Biochemist: How does a small protein grip a surface where greasy side chains lie among charged ones and exposed backbone? The target is a DUF2513 domain-containing protein from Vibrio, and the binder is a 63-residue minibinder.

Target sequence: MRIDLDYMKALLVPFLESENAHITAQDWESAGITIKEQGKMNEKFLFHLTLLVENGLISNDALESYDLESVGVISYLSGEKAMAIRPLRLTQNGHDFATILENSEALQRLKSDFKNMTFDVIFDTGKTLMSAFAKKKLNDLGLI

Starting binder: SVEEVVKAVAEKLNLEAELALISGNKFWYEAKSKKTGKIYLLLVKQEGDRFTVKLYDVIPFSN

Structural biologist: It has to cover the nonpolar patches while giving polar groups partners to replace the water they lose. All the structures and binding changes here are computed, not measured. Each substitution is made on the best design so far, and is carried forward only if it improves predicted binding.

Biochemist: In which direction does Val58Thr push binding?

Structural biologist: Nowhere much; predicted binding stays put. Val58, on the binder's fifth strand, only grazes the target's Ala82, Met83 and Ile85. Threonine has a similar branched shape, which may explain the tolerance, though its placement is uncertain.

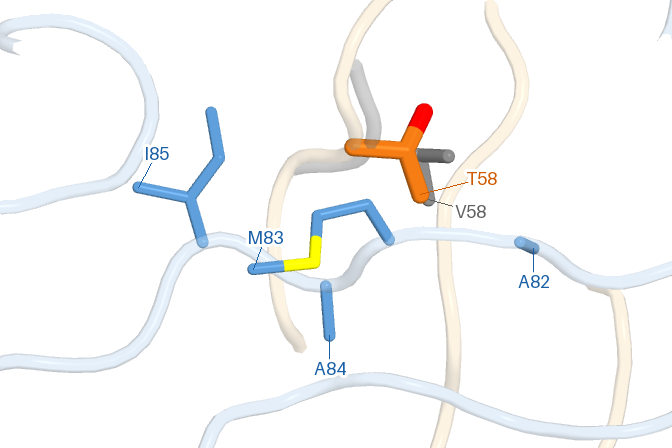
Val58Thr, with the old side chain gray, the new one orange, and target residues Ala82, Met83, Ala84 and Ile85 blue. In every panel, a dashed line is a polar contact in that particular model; the text counts only contacts that most of the models share.

Biochemist: Is binding impaired by Tyr56Glu?

Structural biologist: Yes, it is predicted to be impaired. Tyr56, on the binder's fourth strand, rests against the target's Ala84 and Arg86. Glutamate might seem a natural partner for arginine, but there is no reliable structure to show such a pairing. I suspect that losing the ring costs more than the charge repays.

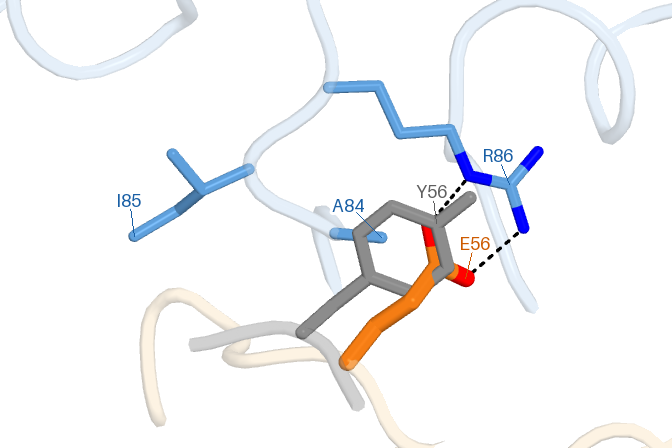
Tyr56Glu beside target residues Ala84, Ile85 and Arg86.

Biochemist: Give a verdict on Ser62Val: tighter, looser, or the same?

Structural biologist: About the same, as modelled. Ser62 lies in a loop at the binder's tail and just brushes the target's Gln38 and Gly39, so there may be little to lose. Where the valine settles is unclear.

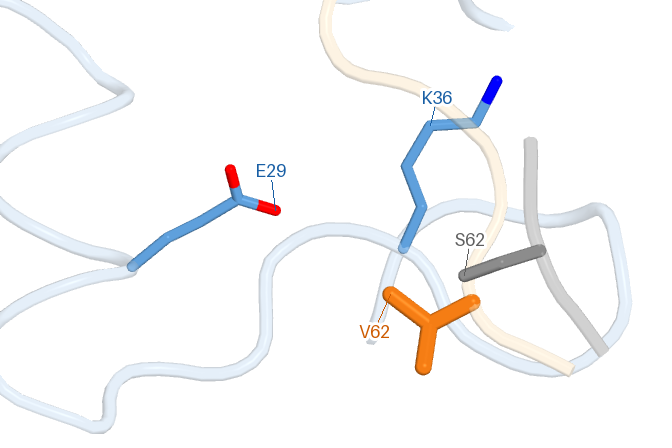
Ser62Val with target residues Glu29 and Lys36.

Biochemist: What is the impact of Val58Ile on binding strength?

Structural biologist: Computed strength is essentially unaffected. Isoleucine adds a carbon where valine skims the target's Ala82, Met83 and Ile85. That brings no evident benefit, and the new contacts can't be assigned with confidence.

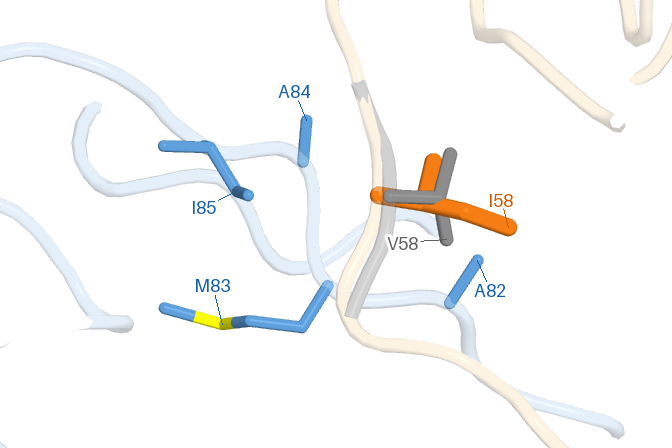
Val58Ile near target residues Ala82, Met83, Ala84 and Ile85.

Biochemist: Is Ile59Leu an upgrade?

Structural biologist: No, the prediction is more of a sidegrade. On the binder's fifth strand, Ile59 nestles against the target's Ala25, Glu29, Met83 and Ile85, and its backbone hydrogen-bonds to that of Met83. Leucine keeps all this and also reaches target Gln26 and Ile35, while binder Leu41 picks up target Tyr76. Either hydrophobic shape seems to serve, and the extra contacts bring no clear gain.

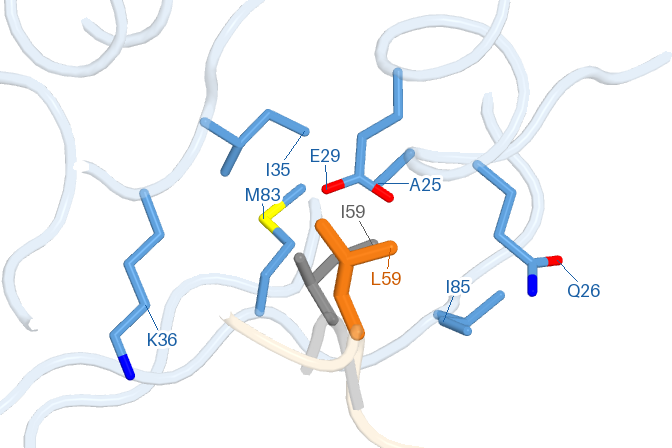
Ile59Leu among target residues including Ala25, Gln26, Glu29, Ile35, Met83 and Ile85.

Biochemist: Briefly, what is the expected effect of Ile59Glu?

Structural biologist: It is expected to diminish binding. No dependable arrangement emerges for this design, but a carboxylate in isoleucine's place would face the target's nonpolar Met83 and Ile85 and the like charge of Glu29. Shedding water there is probably costly.

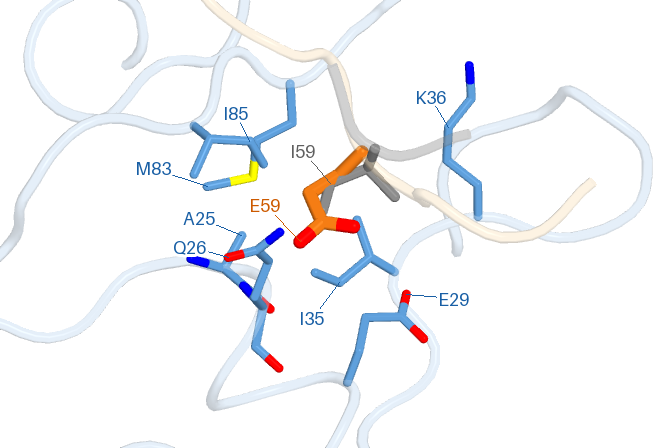
Ile59Glu with nearby target residues including Glu29, Met83 and Ile85.

Biochemist: Which way does Tyr56Asn move binding?

Structural biologist: Downward, in the prediction. Asparagine is short and polar, and probably cannot cover the target's Ala84 and Arg86 as tyrosine does, although its contacts are unresolved. Since it is neutral, charge alone is unlikely to explain the losses at this position.

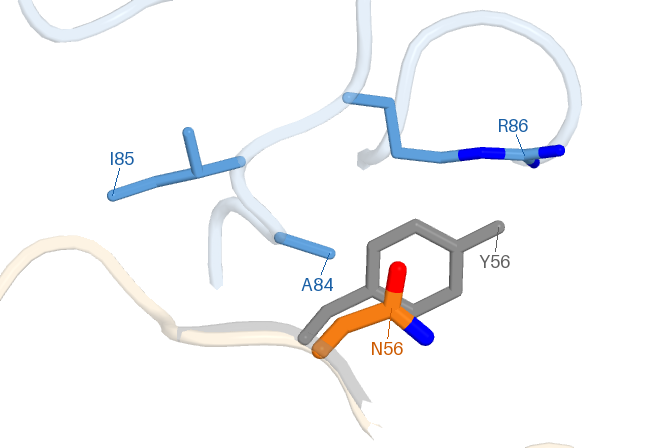
Tyr56Asn alongside target residues Ala84, Ile85 and Arg86.

Biochemist: Does Ser1Met impair binding?

Structural biologist: No, predicted binding is preserved. This is the loop at the binder's amino terminus, where neither serine nor methionine makes lasting contact with the target.

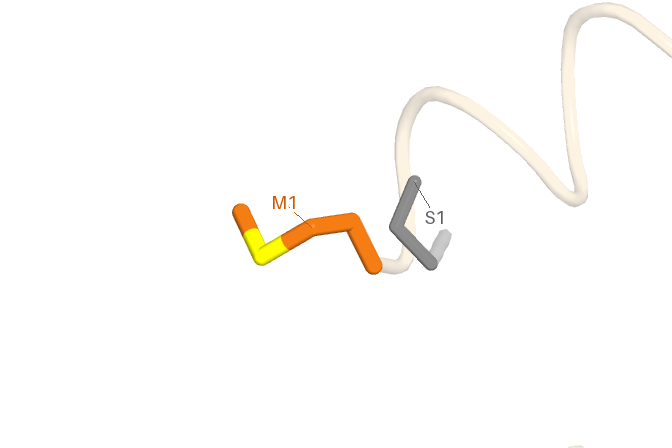
Ser1Met, with no target residue close enough to be drawn.

Biochemist: Tighter, looser, or the same with Ile59Thr?

Structural biologist: Looser, as computed. Threonine keeps isoleucine's branching but is smaller and carries a hydroxyl. Without a trustworthy pose, I can only infer that it offers too little nonpolar surface to the target's Ala25, Met83 and Ile85. That fits leucine being tolerated and glutamate faring poorly.

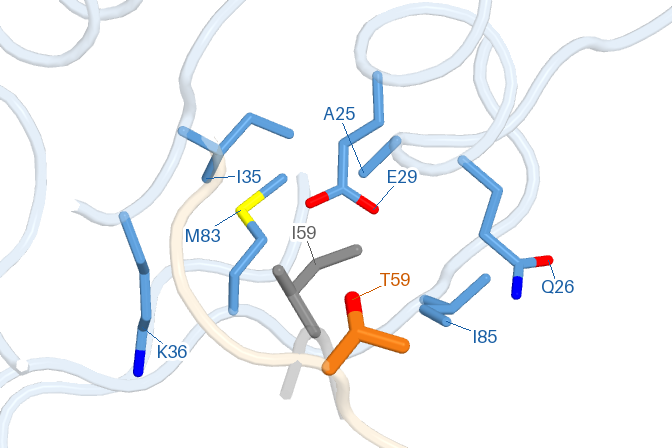
Ile59Thr laid onto the earlier design's pose, with target residues including Ala25, Met83 and Ile85.

Biochemist: How does Tyr56Gln affect binding strength?

Structural biologist: Predicted strength decreases. Glutamine reaches farther than asparagine, yet length apparently doesn't replace tyrosine's broad, flat face against the target's Ala84 and Arg86. The geometry of this design is too uncertain to say more.

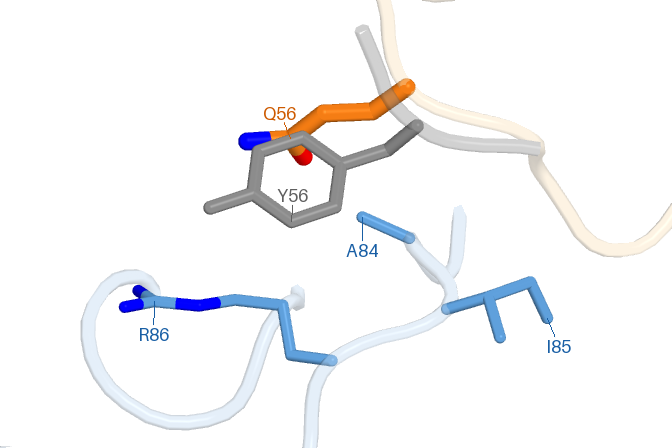
Tyr56Gln next to target residues Ala84, Ile85 and Arg86.

Biochemist: Does Tyr56Phe count as an upgrade?

Structural biologist: No, it is modelled as a sidegrade. Phenylalanine preserves the packing against the target's Ala84 and Arg86. Elsewhere, binder Trp28 loses touch with Arg86, and binder Lys54 brings a like charge near it, with little net effect. Set beside the polar replacements, this suggests that the ring matters and the hydroxyl is dispensable. The starting binder is still the best design so far.

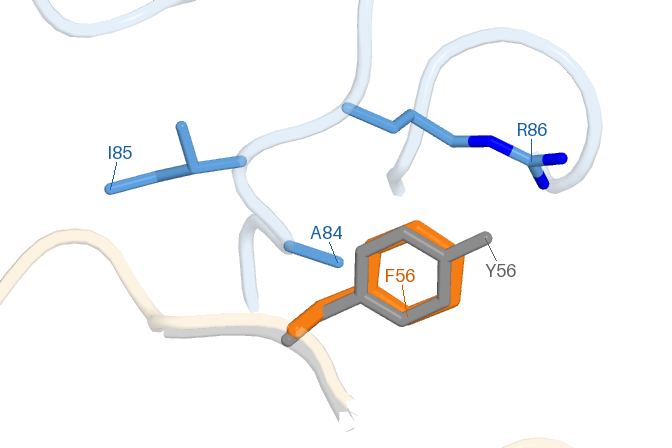
Tyr56Phe with target residues Ala84, Ile85 and Arg86.

Biochemist: What should I expect from Ala20Val?

Structural biologist: It is expected to enhance binding. Ala20, on the binder's first strand, lies against the target's Tyr76. Valine keeps that contact and adds a hydrogen bond between its backbone and that of target Leu77. Binder Leu41 also meets Tyr76, while binder Trp28 loses its packing against target Arg86. The larger side chain, which favors strand geometry, may seat this edge more snugly. This becomes the best design so far.

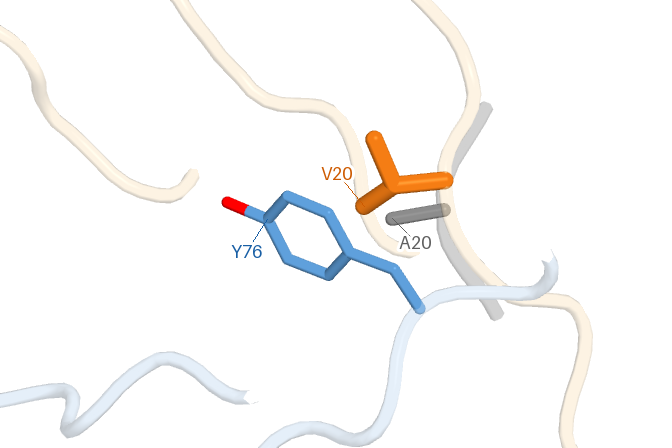
Ala20Val beside target residue Tyr76.

Biochemist: On that background, in which direction does Lys26Arg push binding?

Structural biologist: Upward, by the prediction. Lys26, on the binder's second strand, forms a salt bridge with the target's Glu69. Arginine retains it, packs against Glu69 and target Tyr66, and hydrogen-bonds to Tyr66. Its flat guanidinium group, rich in donors, plausibly lets it serve both partners. Binder Trp28 also regains target Arg86, and binder Ser62 makes a backbone hydrogen bond with target Gly39. Arg26 is carried forward with Val20.

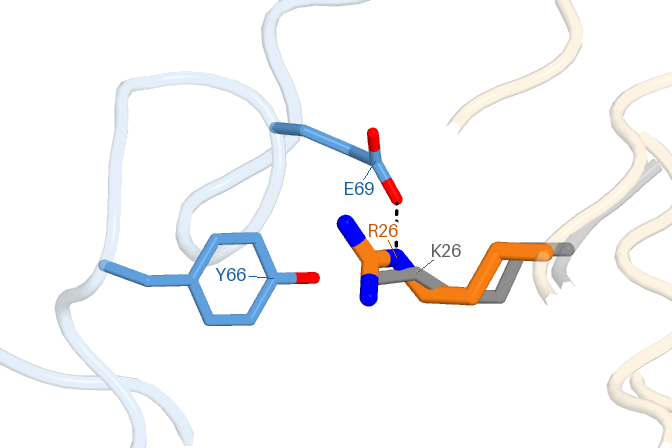
Lys26Arg with target residues Tyr66 and Glu69.

Biochemist: Is binding weakened by Ile22Val?

Structural biologist: No, computed binding holds about level. Position 22 is on the binder's first strand, but neither side chain steadily engages the target. The backbone bond between binder Ser62 and target Gly39 disappears at no clear cost. Ile22 stays.

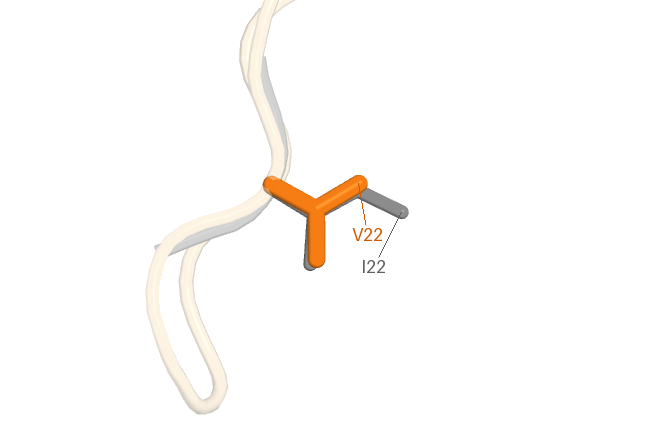
Ile22Val, with no target residue near enough to appear.

Biochemist: What is the verdict on Trp28His: tighter, looser, or the same?

Structural biologist: Much looser, according to the prediction. Trp28, on the binder's second strand, hydrogen-bonds to the target's Glu69 and presses against Glu69, Ile74 and Arg86. Histidine can also donate a hydrogen bond, but its smaller, more polar ring probably cannot span that surface. This is inference, since the design has no convincing bound structure. Trp28 is retained.

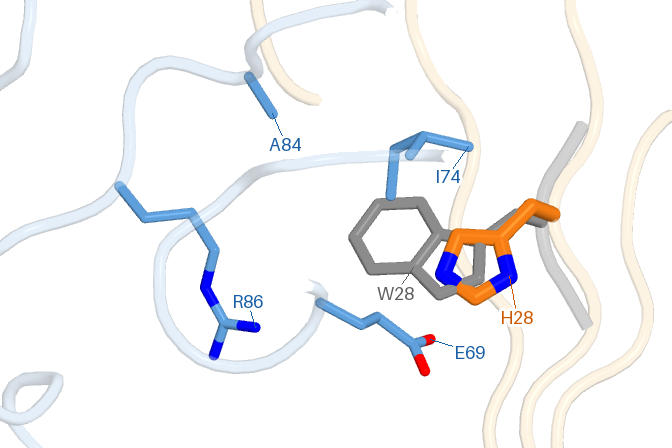
Trp28His among target residues Glu69, Ile74, Ala84 and Arg86.

Biochemist: What does Val58Ala do to binding strength?

Structural biologist: Predicted strength increases greatly, and the substitution is kept. Valine lightly touches the target's Ala82, Met83 and Ile85, and alanine grazes only Met83 and Ile85. The other changes lie elsewhere. Binder Trp28 gains target Ala84, binder Leu41 trades target Ile74 for Ala82, and binder Ile59 trades target Ala25 for Lys36. Binder Tyr56 loses a hydrogen bond to target Arg86.

These exchanges don't readily explain so large a gain. Valine, threonine and isoleucine all branch next to the backbone, so removing that branch may let the binder settle differently. However, the threonine and isoleucine designs lack Val20 and Arg26, which makes the comparison imperfect.

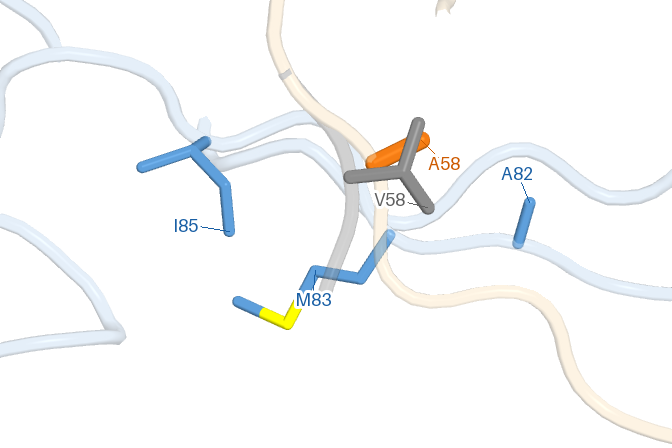
Val58Ala near target residues Ala82, Met83 and Ile85.

Biochemist: Which design is best overall?

Structural biologist: The one combining Ala20Val, Lys26Arg and Val58Ala. It is predicted to bind far better than the starting binder, and its interface is modelled with confidence.

Final binder: SVEEVVKAVAEKLNLEAELVLISGNRFWYEAKSKKTGKIYLLLVKQEGDRFTVKLYDAIPFSN

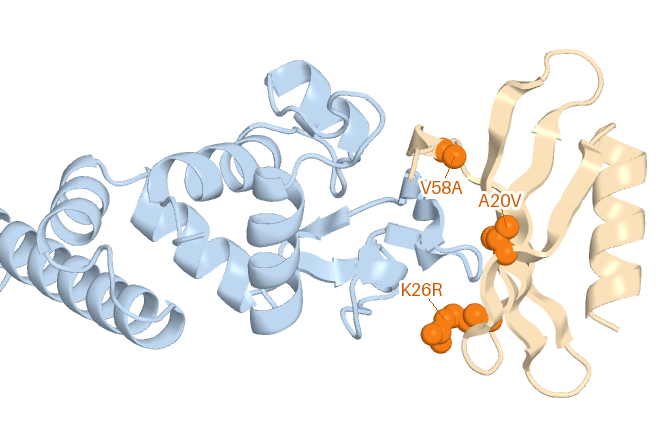
The whole final complex, with the target pale blue, the binder pale orange, and the side chains that differ from the start as orange spheres.

Biochemist: So what does this target want from a binder?

Structural biologist: The predictions favor aromatic and aliphatic packing supported by polar partners. On the binder, that means tryptophan at 28 to span target Glu69, Ile74, Ala84 and Arg86, and tyrosine or phenylalanine at 56 to cover Ala84 and Arg86. Binder position 59 suits isoleucine or leucine beside target Ile85. Valine is favored at 20, against target Tyr76, as are arginine at 26, between target Tyr66 and Glu69, and a small alanine at 58.

Backbone pairing also runs through the final model, joining binder Val20, Asp57, Ile59 and Phe61 to target Leu77, Ile85, Met83 and Lys81, respectively. Phe61 also packs broadly around target Ile35, Met41 and Met83, though no substitution tests its contribution.

The predictions argue against swapping the ring at binder position 56 for an acid or amide, putting glutamate or threonine at 59, or shrinking Trp28 to histidine. They favor keeping bulk where it already packs well, and trimming it at 58, where it hardly meets the target.